# Mutating a minibinder against a Microcoleus C39 peptidase

A cysteine, the signature residue of this family of peptidases, sits in the site studied here, among histidines, aromatic side chains and several loops. The target is a C39 family peptidase from an unclassified Microcoleus, possibly a single domain of the protein, and the binder is a 65-residue minibinder. All structures and binding effects below are predicted by computation, not measured.

Target sequence: MKNFVKLDVPYLSQLDNKRNPTGSCNVTSVAMCLLWGGVTPHQQGIQLEDELYGYMEKRRLDRHSPQDLATLVRDYGLNDNYTATATIDAVKAHLSEGNPCITHGYFTEFGHIIVLTGYDEKGFLVHDPYGEWFPGGYRTDLSGEYLHYSYDLIERTCIPDGLFWVHFISK

Starting binder: MLTKEEKKLRKRIIRLFREESIKNEKNLLSGYDEEEFDRKFLKVLKKGNLTDEEIVEEIKKLFPR

In silico complex, binder last:
């Protein structure tokens, strides 16, 4: 397994979304993976994540459901193998093959969704659509692009109950 | 702003949502911010005399979709 991985995933912030900018981490994280996969918006003049928000509403898909997020990914032409019982090693293996992941974590009290874009010896490289997380709270005025979140942080926030909810995205 | 007692209840309600989310493999609160949740929480509390479980169910009725 490689010691360092950094995938070329486009970064999107949820904070400039027209639709639900404080609650659209789900579709924004999917959008980053879709862009990585070569998907472009079907609608002109609309950010992909806003299109995805509307698509999910129109198709009665639930943004809070990982199964429905996986359906969204597949509807847009990529593969999504979701599991609630992922491991850090499985994520690292998938990343080392050149493929991103999406995960859920309690970076906020209510839960948040981020993209895993790489790793090194000490943690994951992530795209956080909400900005940069700190122990005292988010700095939403800072970029969430290629942040380094330690394995300890990931274990505490994403695996606090022993379950690791991960979308294994591929072309 | 929430009172001390409302903050204690809020913690219990969020815990119940997290427990249900794990059971159903679906994060029921993901995609909501604190302001939106608190507004809906306080709206439900105006009904009065609800159990914690009833509060959870009433809040769910106020979420989109």
């Amino acid at each position: 397994m490689k010691n360092f991985v950094k995938l070329d995933v486009p970064y999107l912030s949820q904070l400039d979304n027209k639709r639900n900018p404080t609650g659209s981490c789900n579709v924004t994280s999917v959008a980053m993976c879709l862009l990585w996969g070569g998907v472009t918006p079907h609608q002109q003049g609309i950010q992909l994540e806003d299109e995805l928000y509307g698509y999910m509403e129109k198709r009665r898909l639930d943004r809070h459901s990982p199964q429905d997020l996986a359906t969204l990914v597949r509807d847009y032409g990529l593969n999504d193998n979701y599991t609630a019982t992922a491991t850090i090693d499985a994520v690292k293996a998938h990343l080392s093959e050149g493929n991103p992941c999406i995960t859920h974590g309690y970076f906020t009290e209510f839960g948040h969704i981020i993209v895993l874009t790489g790793y090194d010896e000490k943690g994951f490289l992530v795209h956080d659509p909400y900005g940069e997380w700190f122990p005292g709270g988010y700095r939403t005025d800072l970029s969430g692009e290629y942040l380094h979140y330690s394995y300890d942080l990931i274990e505490r926030t994403c695996i606090p109950d022993g379950l690791f909810w991960v979308h294994f995205i591929s072309k | 702003m929430l009172t001390k007692e409302e903050k204690k209840l809020r913690k219990r309600i969020i815990r119940l949502f997290r427990e249900e989310s794990i059971k159903n493999e679906k994060n029921l609160l993901s995609g909501y911010d604190e302001e939106e949740f608190d507004r809906k929480f306080l709206k439900v509390l105006k009904k009065g005399n609800l159990t914690d479980e009833e509060i959870v169910e009433e809040i769910k009725k106020l979420f989109p979709r």

In the starting model, the binder's first helix lies against target Y106, E109, F110 and D161. A loop then runs past target H64, H104 and T22, and the second helix returns to target F110. Each candidate carries one mutation and is compared with the parent sequence, the best design up to that point.

## 1. I14H

The thing to know about I14H is that it is predicted to weaken the interaction with the target. I14, on the binder's first helix, packs against target E109 and F110. The mutant yields no reliable pose, so its contacts cannot be read, but a polar ring may be a poor substitute for a hydrophobic side chain here.

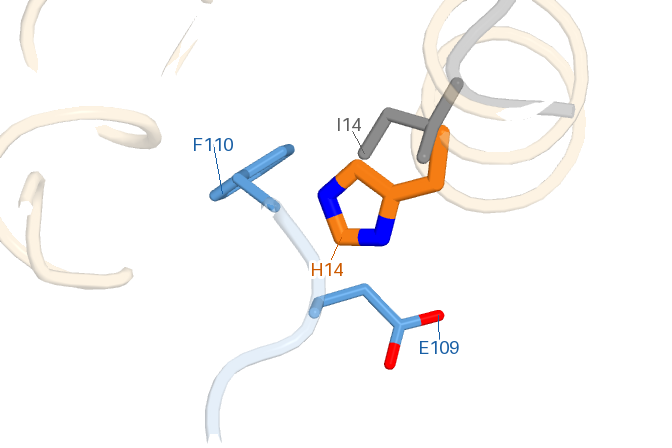
I14H beside target E109 and F110, with the old side chain in gray, the new one in orange and target residues in blue. Each close-up shows one of several predicted models, with close polar atoms joined by dashes; the text goes by what most predictions agree on, which may be fewer bonds.

## 2. R65E

The R65E variant keeps about the same predicted affinity. The binder's terminal arginine rests on target R60 and L61 and hydrogen bonds to their backbone, whereas glutamate finds no lasting partner. Those contacts therefore seem dispensable. With no gain, the parent sequence stays.

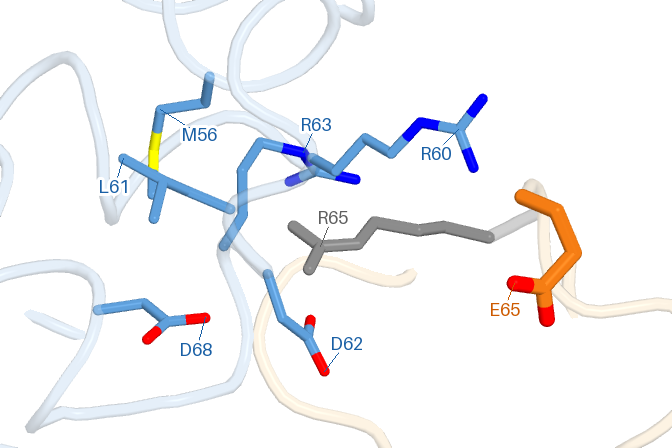
R65E near target R60, L61, D62 and R63.

## 3. R10S

Put simply, R10S makes the modelled binder stick much less tightly. R10, in the first helix, forms a salt bridge with target E109. The serine variant cannot be placed with confidence, and it may lack either the arginine's charge or its reach.

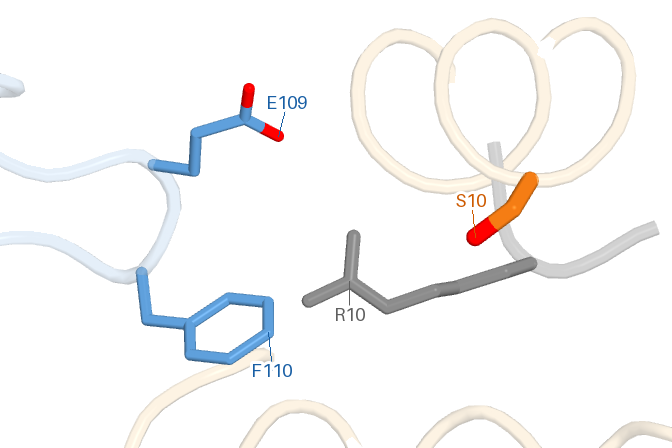
R10S with target E109 and F110.

## 4. Y32E

Judged against the parent sequence, the Y32E variant's predicted hold is neither firmer nor looser. The loop tyrosine packs on target H64, while glutamate leans on target F110 instead. An aromatic ring appears optional here, and the tyrosine is kept.

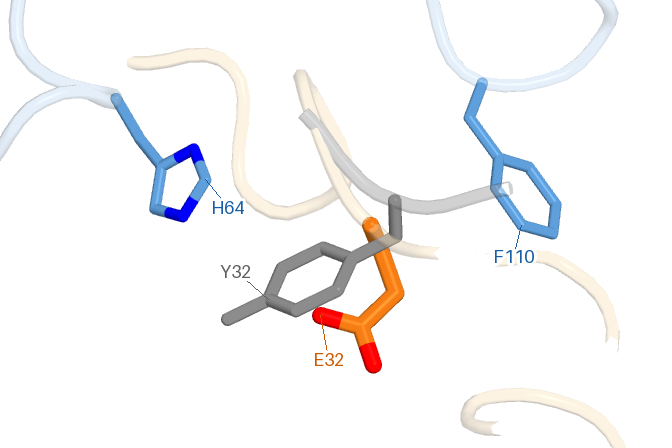
Y32E with target H64 and F110.

## 5. F63Y

Following F63Y, the binder is predicted to bind more strongly. Neither ring, near the binder's C terminus, makes steady contact with the target, so any effect is presumably indirect. Elsewhere, binder E25, L28 and Y32 gain packing on target W165, H64 and G23, respectively, while binder S30 and D33 lose hydrogen bonds. Why an added hydroxyl does this is unclear. F63Y joins the parent sequence.

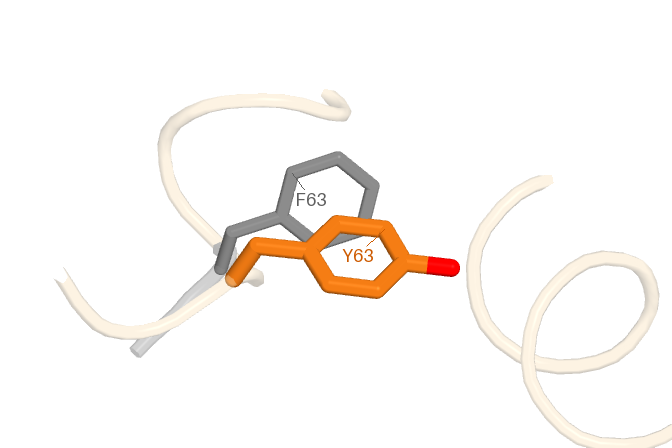
F63Y, with no target residue near enough to draw.

## 6. L28V

What matters about L28V is that it weakens the predicted interaction. L28, in the binder loop, packs on target H64 and hydrogen bonds to it through the backbone. Valine only grazes H64, and binder Y32 loses its contacts with target G23 and R63. The shorter side chain probably cannot seat the loop as well.

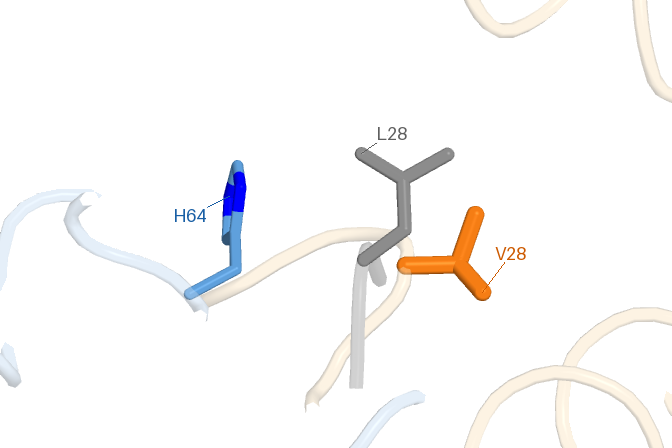
L28V beside target H64.

## 7. D33S

The D33S variant gains a great deal of predicted affinity. Both side chains pack on target T22 at the end of the binder loop, but the pose shifts. Binder R10 trades its salt bridge with target E109 for packing on F110, binder R18 pairs with target D161, and binder N27 regains packing on target H104. A small, neutral residue may let the loop settle where a carboxylate is costly to bury. D33S is carried forward.

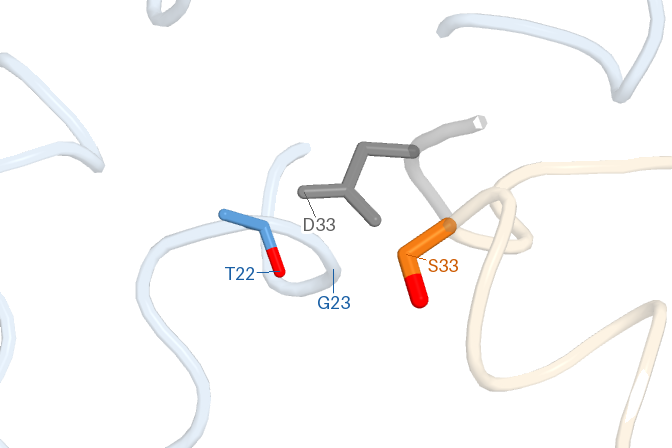
D33S with target T22 and G23.

## 8. L29E

In short, L29E is expected to make the binder stick far less tightly. In mid-loop, L29 packs on target Y106 and F110 while its backbone hydrogen bonds to target H104. Glutamate gives these up for packing on target H64 and a backbone hydrogen bond with F110. The aromatic pair likely needs a nonpolar partner.

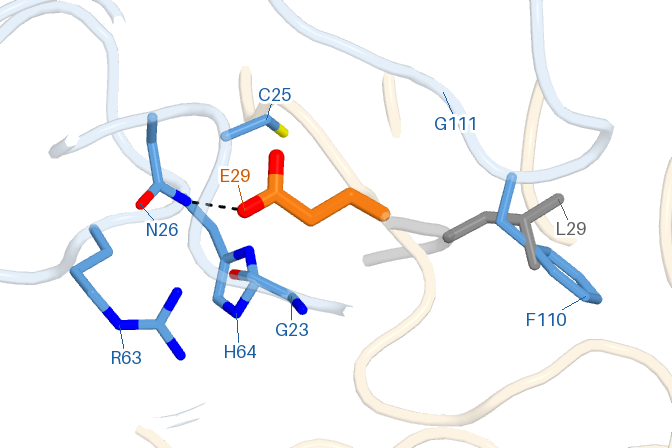
L29E, with the old binder overlaid on the new pose, near target C25, H64, F110 and G111.

## 9. L29M

Against the parent sequence, the L29M variant's computed hold is firmer. Methionine keeps leucine's contacts with target H104, Y106 and F110, and binder K11 gains a salt bridge with target E109. An unbranched, flexible hydrophobic chain may fit the rings more comfortably. The parent sequence now carries F63Y/D33S/L29M.

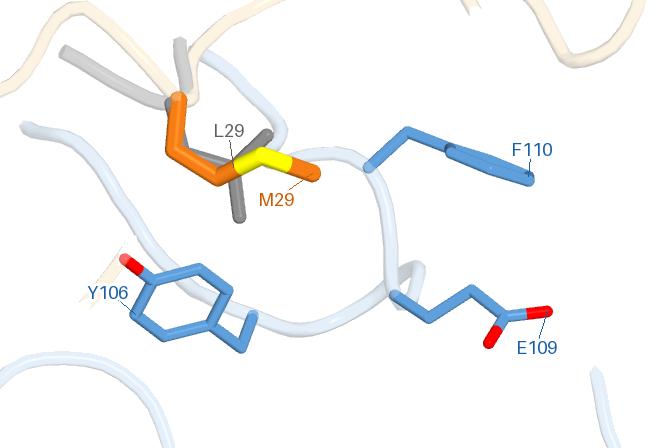
L29M with target Y106, E109 and F110.

## 10. S33D

After S33D, predicted binding is much weaker. The restored aspartate leaves target T22 and only brushes target Y130. The pose shifts, binder R10 returns from target F110 to E109, and binder K11 loses its salt bridge. This reversal supports the preference for serine, now with M29 present.

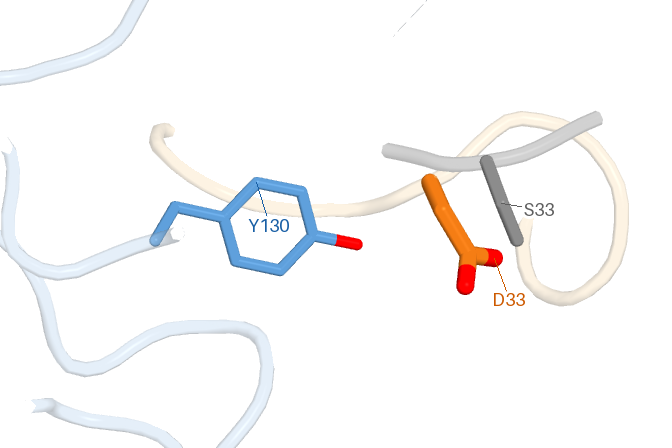
S33D near target Y130, with the old binder overlaid on the new pose.

## 11. S21T

The point to take from S21T is that it greatly weakens the modelled interaction. Serine and threonine alike, late in the first helix, make only glancing contact with target W165. The contacts do not explain the loss, although β-branched residues are generally less comfortable in helices.

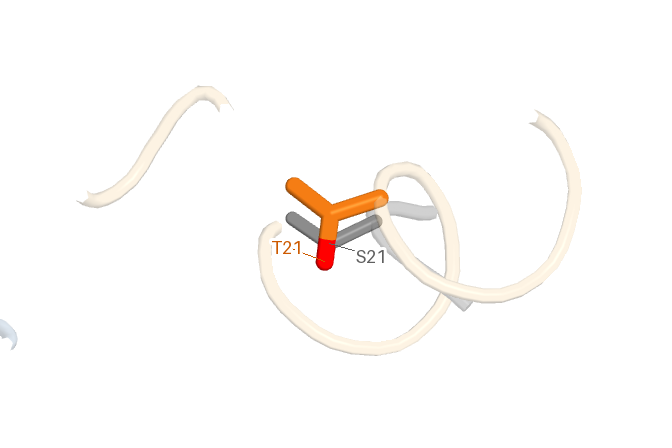
S21T, with no target residue within drawing range.

## 12. M29Y

The M29Y variant loses much of its predicted affinity. Tyrosine still packs on target Y106 and F110 and adds a hydrogen bond to Y106, but the backbone bond to target H104 goes. So do the salt bridges from binder K11 and R18. A rigid ring is probably too bulky for a spot that suits leucine and methionine.

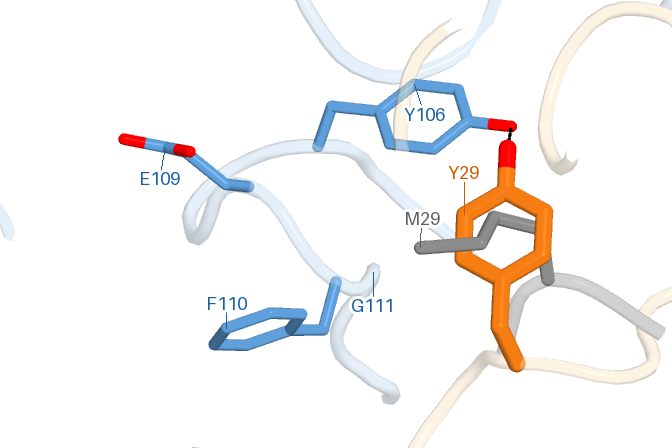
M29Y among target Y106, E109, F110 and G111.

## 13. G31T

Put plainly, G31T leaves the binder sticking much less tightly in the model. The loop glycine forms backbone-to-backbone hydrogen bonds with target F110 and G111. Threonine instead packs on target C25 and H112 and hydrogen bonds to target Q14 and the T22 backbone, and the pose shifts. New contacts need not help: the side chain seems to displace a close backbone pairing.

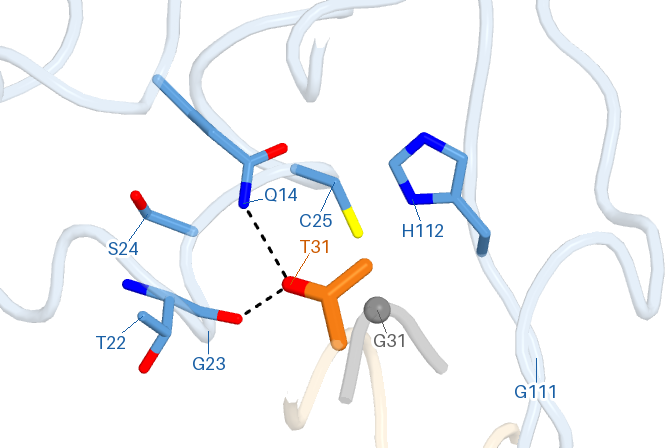
G31T, with the old binder overlaid on the new pose, near target Q14, T22, C25, G111 and H112.

## 14. E36L

Compared with the parent sequence, the E36L variant has a far looser predicted hold. E36, on the second helix, hydrogen bonds to target N20 and forms a salt bridge with target R63. Leucine can do neither and finds no steady contact. The pose shifts, suggesting that this polar anchor helps orient the whole binder.

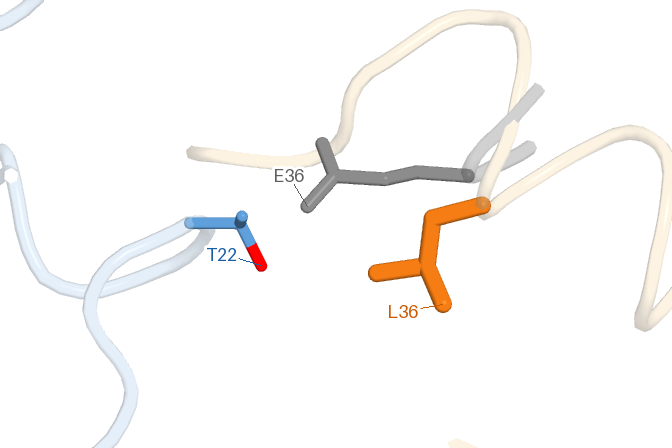
E36L near target T22, with the old binder overlaid on the new pose.

## 15. E36D

Following E36D, the binder is expected to bind much more weakly. Aspartate keeps the charge, yet loses the links to target N20 and R63, and the pose again moves. Together with E36L, this suggests that the position needs both a carboxylate and glutamate's length.

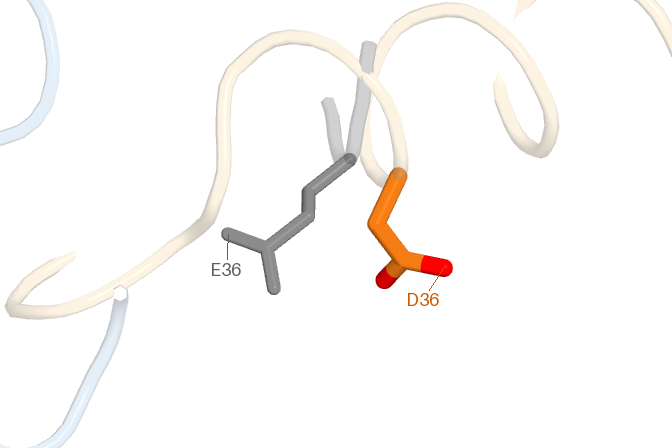
E36D, with the old binder overlaid on the new pose and no target residue close enough to show.

## 16. S21V

The main thing about S21V is that it sharply weakens the predicted interaction. Valine packs on target W165, which serine merely skims, but the pose shifts and binder K11 and R18 lose their salt bridges. Threonine and valine share a β-branch, so that shape, more than polarity, may be the problem.

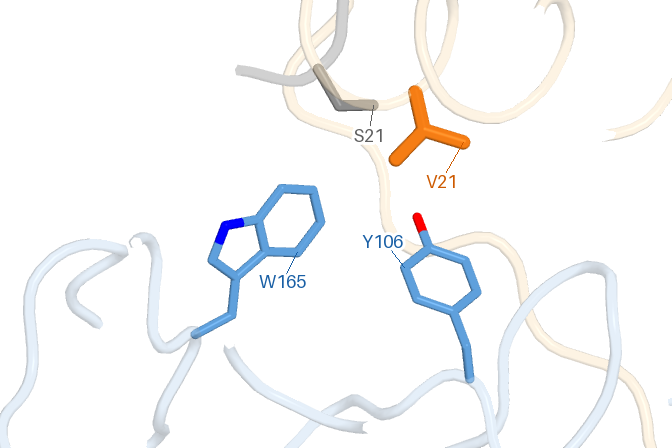
S21V with target Y106 and W165.

## 17. N27R

The N27R variant suffers a large drop in computed affinity. In the binder loop, N27 packs on target H104 and W165 and hydrogen bonds to target Y106. Arginine keeps the packing without the hydrogen bond, and its binder neighbors K26 and L28 lose contact with target Q67 and S65. The space seems better suited to a compact amide.

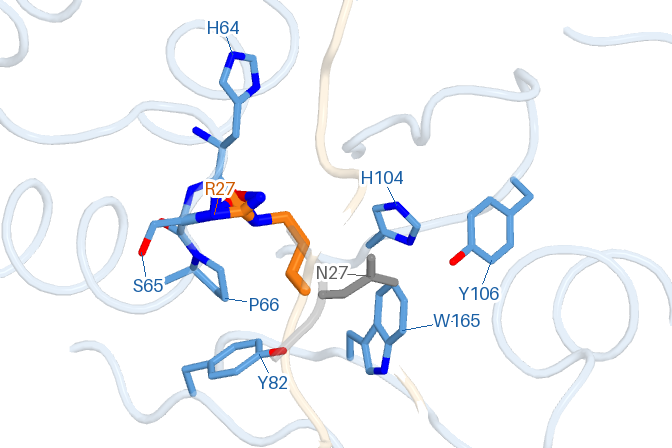
N27R with target H104, Y106 and W165.

## 18. Y32R

Simply put, Y32R is predicted to make the binder stick far less tightly. Arginine replaces packing on target H64 with a hydrogen bond, but brings positive charge close to target R63, and the pose shifts. Since glutamate is tolerated here in an earlier parent sequence, repulsion is a likelier cause than loss of the ring.

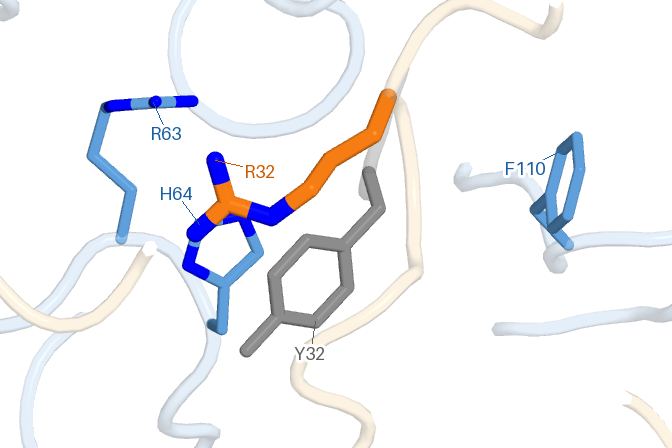
Y32R with target R63, H64 and F110.

## 19. F37L

Set against the parent sequence, the F37L variant's modelled hold is much looser. Both residues pack on target F110 from the second helix, but with leucine the pose shifts, binder R10 leaves F110, and binder K11 and R18 lose their salt bridges. The larger, flat ring may be needed to hold this arrangement together.

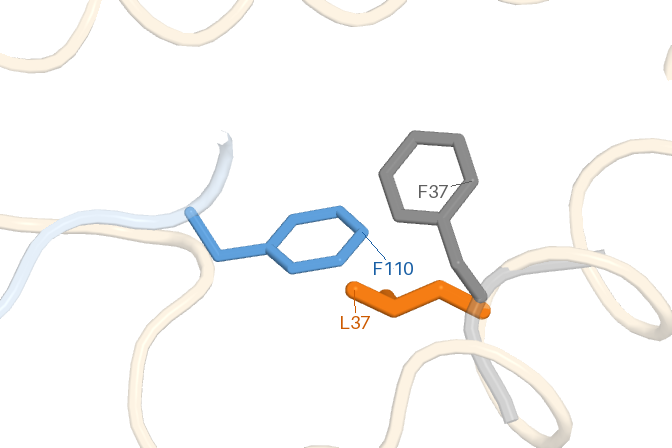
F37L beside target F110, with the old binder overlaid on the new pose.

## The resulting design

The best design is F63Y/D33S/L29M. It is predicted to bind far better than the starting binder, and its interface is modelled with confidence.

Final binder: MLTKEEKKLRKRIIRLFREESIKNEKNLMSGYSEEEFDRKFLKVLKKGNLTDEEIVEEIKKLYPR

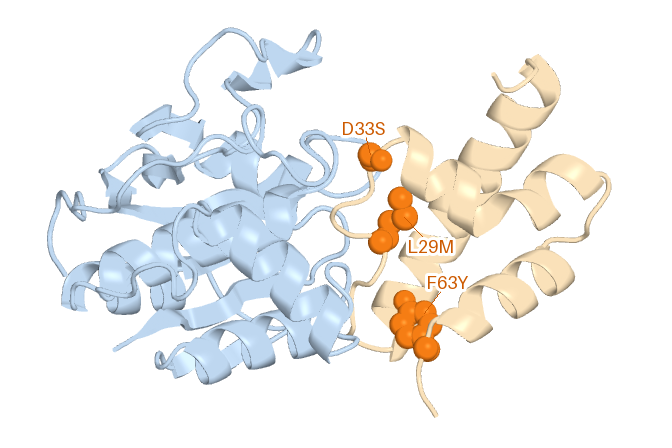
The whole final complex, with the target in pale blue, the binder in pale orange and the side chains that differ from the start as orange spheres.

## What this target wants

The predictions favor a binder that surrounds target F110. That means isoleucine at binder position 14, phenylalanine at 37, arginine at 10, and a flexible hydrophobic residue at 29, best methionine, which also meets target Y106.

In the binder loop, they favor asparagine at 27, leucine at 28, glycine at 31 for backbone pairing with target F110 and G111, and serine at 33 against target T22. Glutamate at binder position 36 reaches target N20 and R63. Salt bridges from binder K11 and R18 to target E109 and D161 accompany the best pose, though neither residue is mutated directly. Tyrosine at binder position 63 appears to help indirectly, while the terminal arginine's contacts seem to matter little.

On the binder, the predictions argue against β-branching at 21, an acid or a bulky ring at 29, a side chain such as threonine at 31, positive charge at 32, aspartate at 33, and a shorter or nonpolar residue at 36. They favor preserving the fit of the whole interface over adding one local contact.